The target is a helix-turn-helix transcriptional regulator from a Gemmatimonadota bacterium, possibly a single domain of that protein.

Target sequence: MIRFSNTDRRRLARCCHALSDETRLRILERLSTGERCVCELTAALGAGQSRLSFHLKTLRDAGLVRDRRDGRWMYYAIDPEAVAEVGQLLGRVAARPQHQLPVLV

Starting binder sequence: GLREIGEELLALAEEDPSEIFELADFFLDEAWEEIDEEADRGGDTEEALEEFFEVMEEMYELMQAVEEAEAAAQ

All structures and binding effects described here are computed and would need confirmation by experiment.

## Round 1

Met63 to Lys, in the binder's third helix, seems to diminish predicted affinity. Neither the variant nor the starting design can be placed reliably on the target, so contacts offer no explanation. The starting design remains the incumbent.

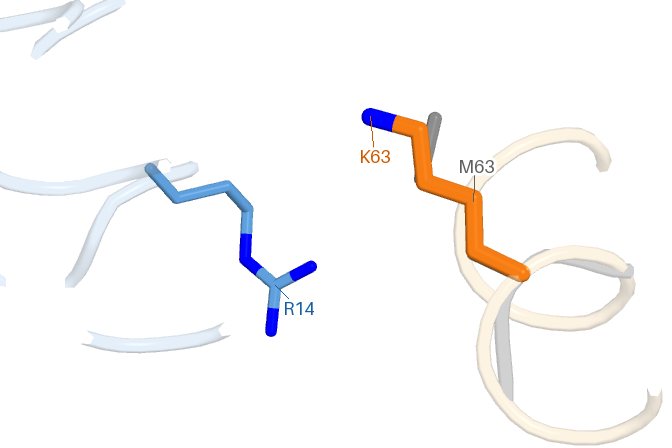
Met63 to Lys near target Arg14, with the old binder superposed on the new pose, the old side chain gray, the new one orange and target residues blue. The close-ups each come from a single predicted structure, whose polar contacts are dashed; the description keeps to bonds found in a majority of the models.

## Round 2

The variant combining Asp36 to Glu and Ala39 to Val in the second helix with Met63 to Glu is predicted to engage the target less strongly than the incumbent. Its placement is again uncertain, and no single change can be blamed. All are discarded.

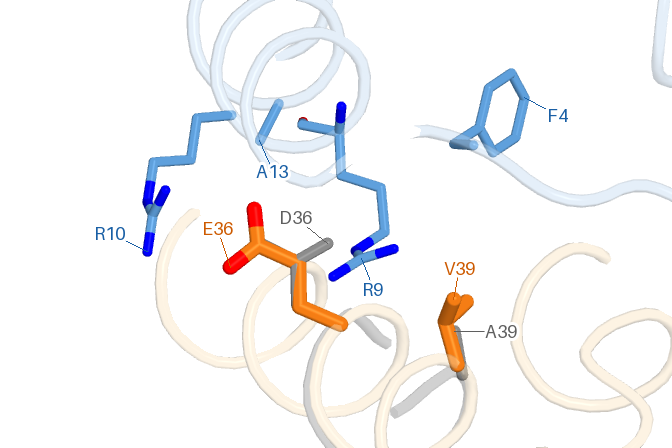
Asp36 to Glu and Ala39 to Val near target Arg9, Arg10 and Ala13, with the old binder superposed on the new pose.

## Round 3

Predicted affinity following Asp25 to Gly turns out far higher. The binder now takes a well-defined position, with Gly25 in its second helix just grazing target Phe54 and Lys57. Glycine contributes little contact itself, so the gain probably comes from removing a side chain that obstructed close approach. This variant becomes the incumbent.

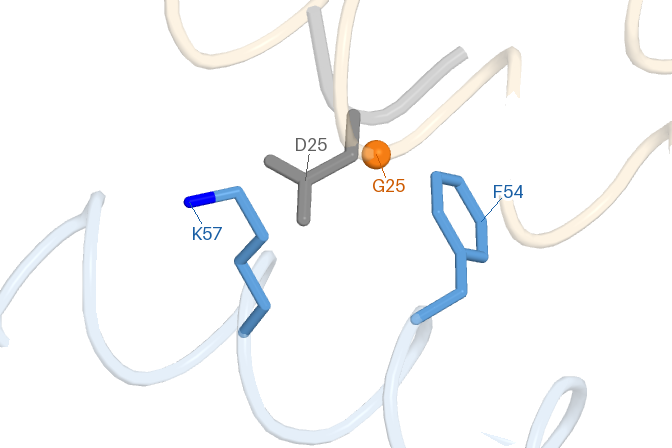
Asp25 to Gly beside target Phe54 and Lys57.

## Round 4

Trp32 to Gln likely makes a far poorer binder than the incumbent, according to the prediction. The tryptophan, in the second helix, lies against target Arg14, and with glutamine the binding arrangement becomes uncertain. A broad aromatic ring suits both the aliphatic stem and the charged tip of arginine, which glutamine probably cannot match. Trp32 stays.

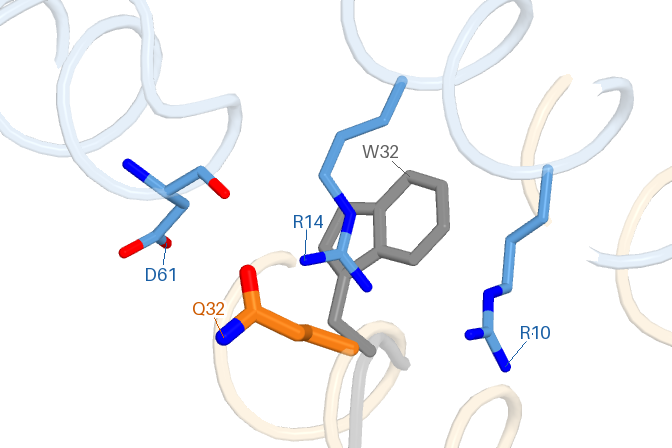
Trp32 to Gln near target Arg10, Arg14 and Asp61, with the variant superposed on the earlier pose.

## Round 5

Glu67 to Arg seems to diminish predicted affinity sharply. Glu67, in the binder's third helix, rests against target Arg51 and forms a salt bridge with it. The variant has no dependable placement, plausibly because charge reversal turns attraction into repulsion. The change is dropped.

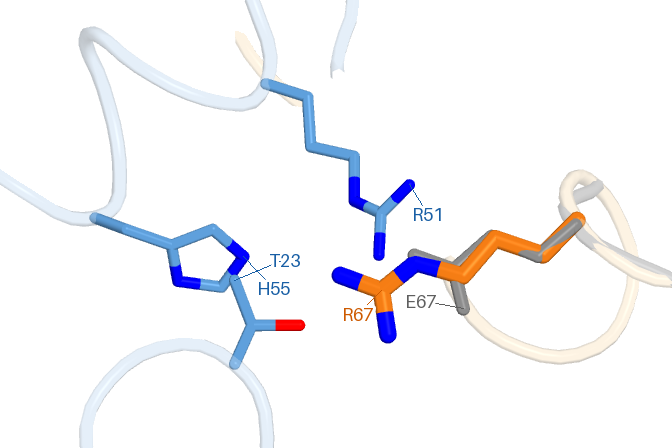
Glu67 to Arg near target Arg51 and His55, with the variant superposed on the earlier pose.

## Round 6

The variant with Leu49 to Met, Phe52 to Leu and Glu67 to Val, all in the third helix, is predicted to engage the target far less strongly. In the incumbent, Leu49 has no persistent contact, Phe52 meets target His17 and Glu67 pairs with target Arg51. The variant cannot be positioned reliably. Loss of the acid is a plausible cause, though it is not isolated here, and the set is discarded.

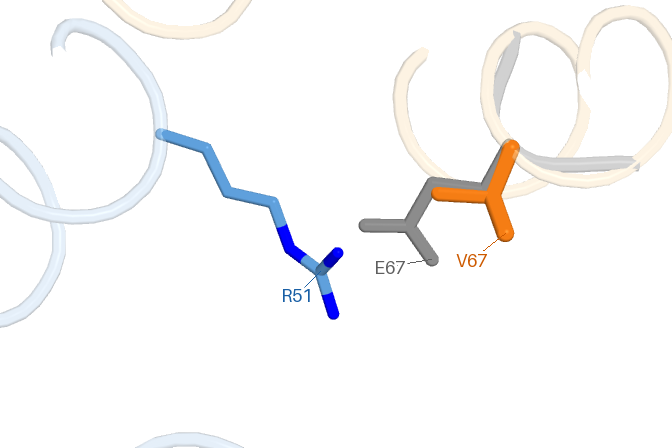
Glu67 to Val beside target Arg51, with the variant superposed on the earlier pose.

## Round 7

Computed affinity following Glu67 to His turns out far lower. Histidine is polar but mostly neutral, so it cannot replace the salt bridge to target Arg51, and the binder's position is no longer defined. This suggests that the site needs a negative charge, beyond merely avoiding a positive one. Glu67 stays.

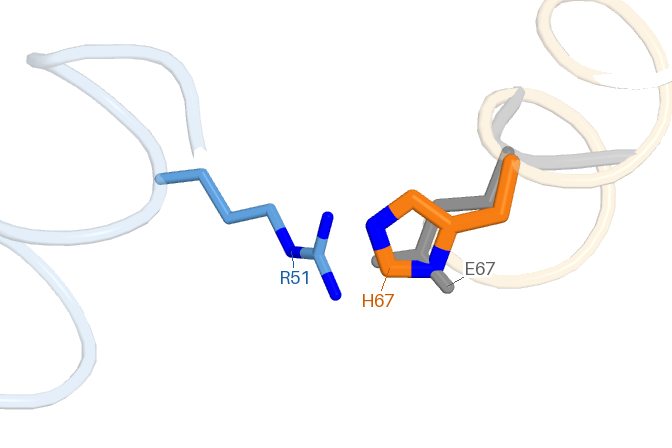
Glu67 to His beside target Arg51, with the variant superposed on the earlier pose.

## Round 8

Phe52 to Leu alone gives a binder likely on par with the incumbent in predicted strength. Leucine loses the contact with target His17, but binder Leu28 exchanges target Thr58 for His17, perhaps compensating. Binder Asp36 also loses its salt bridge to target Arg14. The ring at position 52 thus appears dispensable here, although the incumbent keeps it.

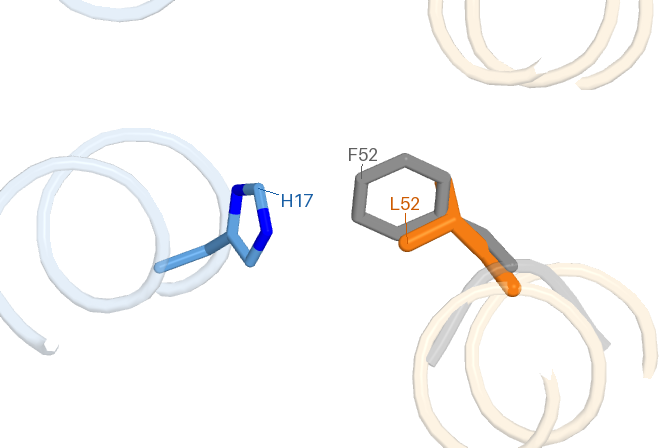
Phe52 to Leu beside target His17.

## Round 9

Phe21 to Thr, Ala24 to Val and Phe52 to Leu together seem to diminish predicted affinity greatly. In the binder's second helix, Phe21 covers target Ser50, Arg51 and Phe54, while Ala24 sits against Phe54. No reliable arrangement survives the changes. Since Leu52 is tolerated alone, the likelier causes are the lost ring at 21, crowding at 24, or the weak helix propensity of both β-branched replacements. None is kept.

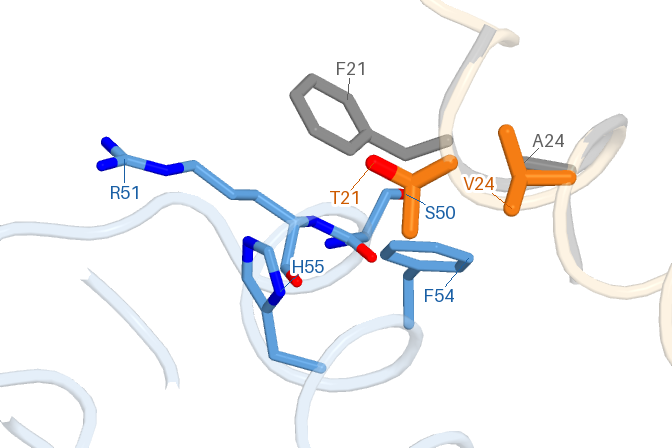
Phe21 to Thr and Ala24 to Val near target Ser50, Arg51 and Phe54, with the variant superposed on the earlier pose.

## Round 10

The variant with Leu28 to Glu and Leu49 to Phe is predicted to engage the target more strongly than the incumbent. Leu28 lies against target Phe54 and Thr58; glutamate keeps the Phe54 contact and hydrogen-bonds to target His17 and Thr58. Phe49 reaches target Ala13, where leucine had no lasting contact.

The backbone of binder Gly25 also gains a hydrogen bond to target Lys57. In exchange, binder Asp36 loses its bridge to target Arg14, and binder Phe53 and Tyr60 lose a contact and a hydrogen bond, respectively, with His17. Either change could account for the net gain, and both are carried forward.

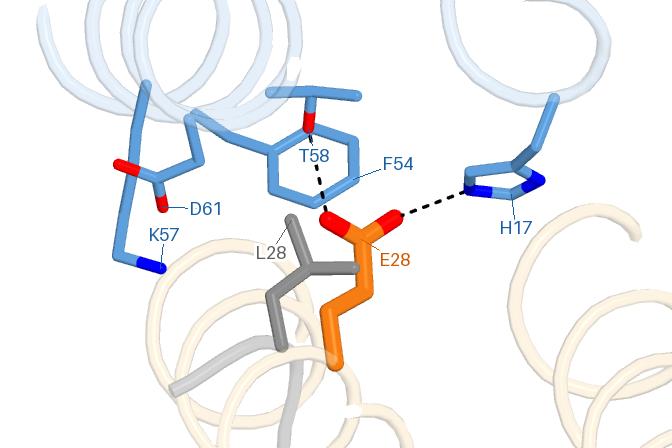
Leu28 to Glu among target His17, Phe54 and Thr58.

## Round 11

Predicted affinity following Gly25 to Ala and Glu67 to Asp turns out about unchanged. Ala25 leans against target Lys57 in place of the backbone hydrogen bond, and Asp67 preserves the pairing with target Arg51. Binder Ile35 loses touch with target Arg10. A methyl group seems to fit at position 25, but neither change is adopted.

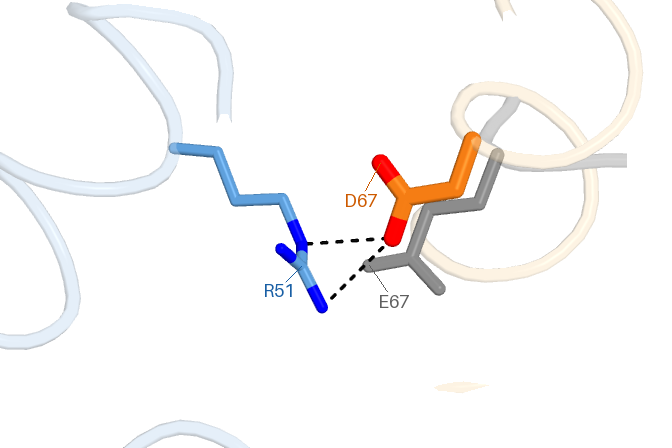
Glu67 to Asp beside target Arg51.

## Round 12

Glu67 to Asp alone is likely on par with the incumbent in computed binding. The shorter acid retains both contact and salt bridge with target Arg51, and binder Phe53 regains target His17. Charge appears to matter more than length here. The incumbent stands.

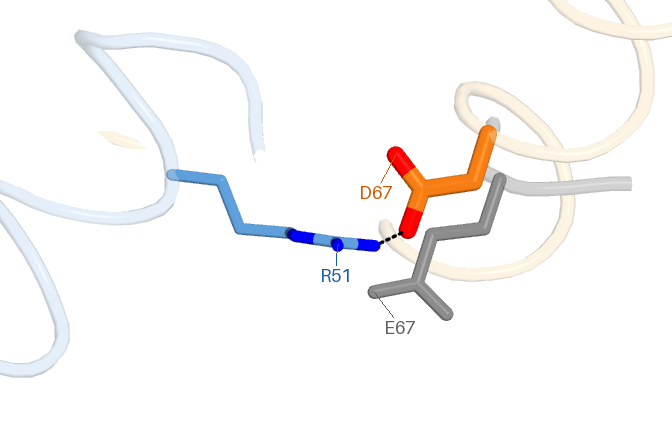
Glu67 to Asp, made alone, beside target Arg51.

## Round 13

Ile35 to Thr, Phe52 to His and Met56 to Ala seem to diminish predicted affinity severely. In the incumbent, Ile35 meets target Arg10, while Phe52 and Met56 sit against target His17. The variant has no settled placement. Each replacement is smaller or more polar, so the combined loss of nonpolar surface may be responsible. All are dropped.

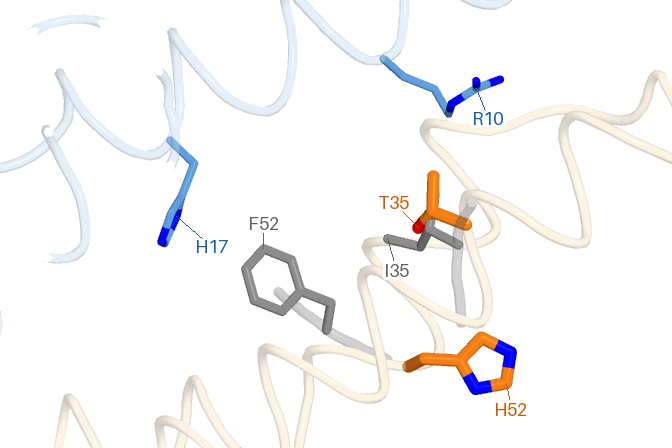
Ile35 to Thr and Phe52 to His near target Arg10 and His17, with the variant superposed on the earlier pose.

## Round 14

The variant with Phe21 to Tyr, Tyr60 to Ser and Glu67 to Asp is predicted to engage the target more strongly. Tyr21 covers the same target residues as phenylalanine (Ser50, Arg51 and Phe54), and Asp67 keeps the bridge to Arg51. Ser60 gives up the tyrosine's contacts with target His17 and Phe54 and its hydrogen bond to target Arg24. These contacts do not explain the gain. All three changes enter the incumbent.

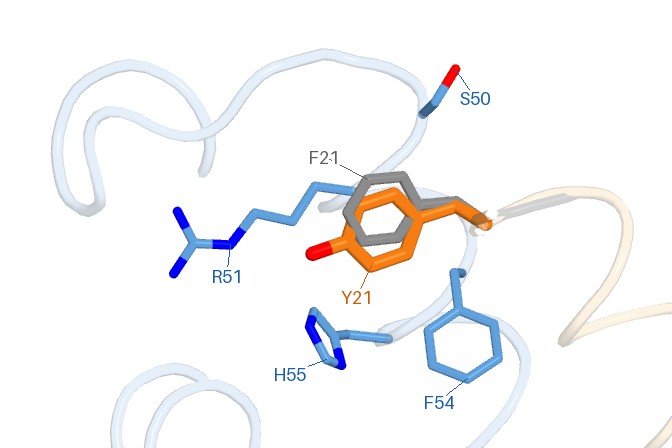
Phe21 to Tyr beside target Ser50, Arg51 and Phe54.

## Round 15

Computed affinity following Ala39 to Arg and Phe52 to Tyr turns out far lower. Ala39 lies against target Arg10 and Phe52 against target His17, whereas the variant cannot be placed with confidence. Arginine may bring unwelcome bulk and like charge to Arg10, or the new hydroxyl may fit poorly. Both changes are discarded.

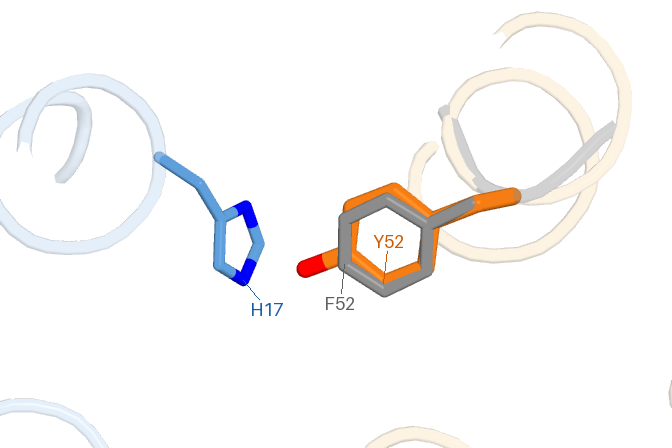
Phe52 to Tyr beside target His17, with the variant superposed on the earlier pose.

## Round 16

Tyr21 to Trp, Ala39 to Pro and Phe49 to Lys likely make a far poorer binder, as modelled. Trp21 keeps the tyrosine's partners, but Pro39 loses target Arg10 and may distort the second helix. Lys49 only brushes Arg10, whereas phenylalanine lies against both it and target Ala13. Binder Asp36 regains its bridge to target Arg14, evidently without offsetting the losses. The changes cannot be weighed separately, and none is kept.

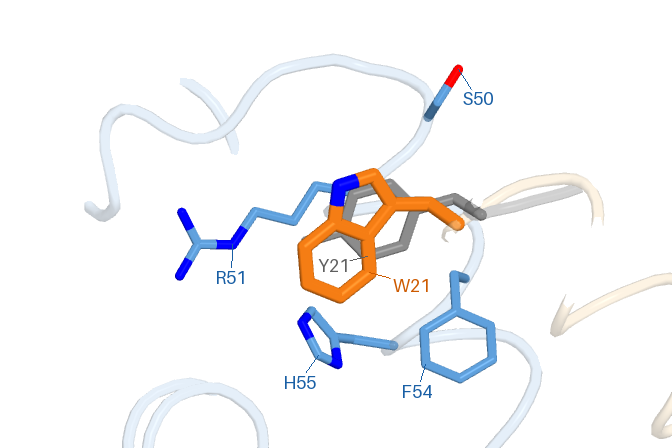
Tyr21 to Trp beside target Ser50, Arg51 and Phe54.

## Round 17

Tyr21 to Phe seems to diminish predicted affinity. Both rings meet target Ser50, Arg51 and Phe54, so the contacts do not reveal why. This reversion does isolate the hydroxyl, suggesting that tyrosine contributes to the gain in round 14. Tyr21 stays.

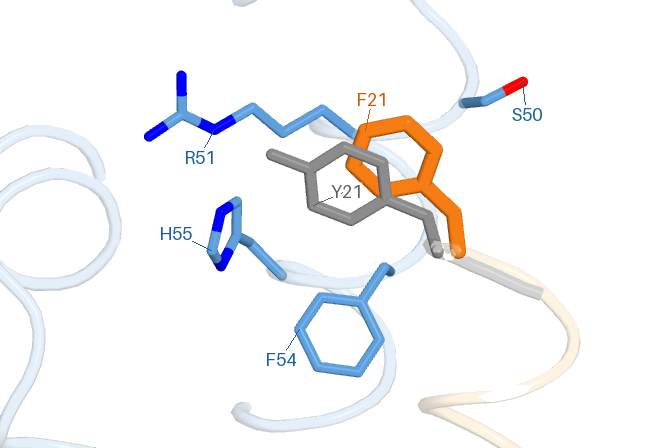
Tyr21 to Phe beside target Ser50, Arg51 and Phe54.

## Round 18

The Thr45 to Leu variant is predicted to engage the target more strongly than the incumbent. Threonine, early in the third helix, has no stable contact, whereas leucine reaches target Asn6. Nearby, binder Asp40 gains a salt bridge to target Arg10, the backbone of loop residue Gly43 hydrogen-bonds to Asn6, and Phe49 extends to target Arg9. The longer nonpolar side chain probably helps seat this end of the binder, and it is kept.

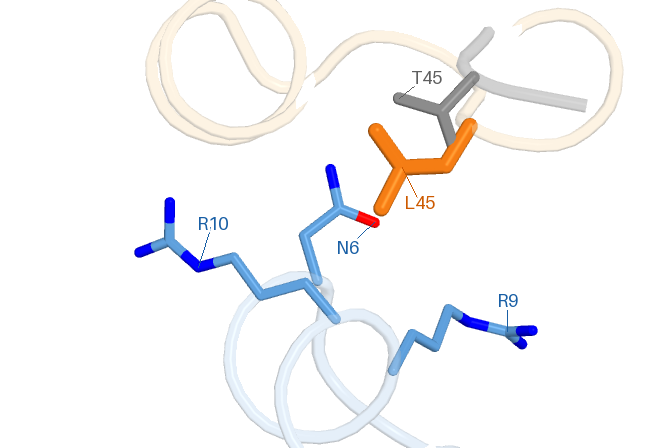
Thr45 to Leu near target Asn6, Arg9 and Arg10.

## The resulting design

The best design overall comes from round 18. It carries Tyr21, Gly25, Glu28, Leu45, Phe49, Ser60 and Asp67, has a confidently modelled interface, and is predicted to bind far better than the start.

Final binder sequence: GLREIGEELLALAEEDPSEIYELAGFFEDEAWEEIDEEADRGGDLEEAFEEFFEVMEEMSELMQAVDEAEAAAQ

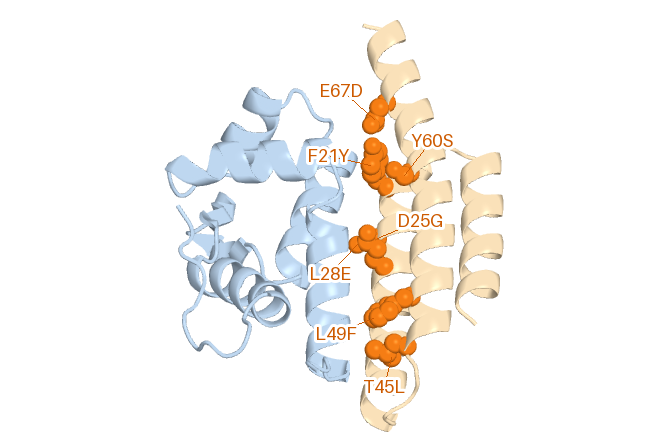
The final complex, with the target pale blue, the binder pale orange and side chains that differ from the start as orange spheres.

## What the predictions favor

The predictions favor a binder whose second and third helices cover two helical, arginine-bearing stretches of the target. Along target Ser50 to Asp61, they favor an aromatic ring at binder position 21, tyrosine over phenylalanine, and either acid at 67 to pair with Arg51. Position 25 suits glycine and appears to tolerate alanine. Binder Ala24 and Met63 lie against target Phe54, and Glu28 links target Thr58 and His17 through hydrogen bonds. Binder Asp29 pairs with target Lys57 but sits near the like charge of Asp61, a possible liability that remains untested.

Along target Asn6 to His17, the predictions favor large hydrophobic side chains: binder Trp32 against Ala13 and Arg14, Leu45 against Asn6, and Phe49 against Arg9, Arg10 and Ala13. Binder Asp36 and Asp40 complement the charge of Arg10 around the small Ala39. Binder Phe52, Phe53 and Met56 surround His17, although leucine is tolerated at 52.

The changes most clearly disfavored are aspartate at binder position 25, glutamine in place of Trp32, and loss of the negative charge at 67. Less certainly, because they appear only in combinations, the predictions argue against threonine at 21, valine at 24, arginine or proline at 39, lysine at 49, and thinning the nonpolar cover of target His17.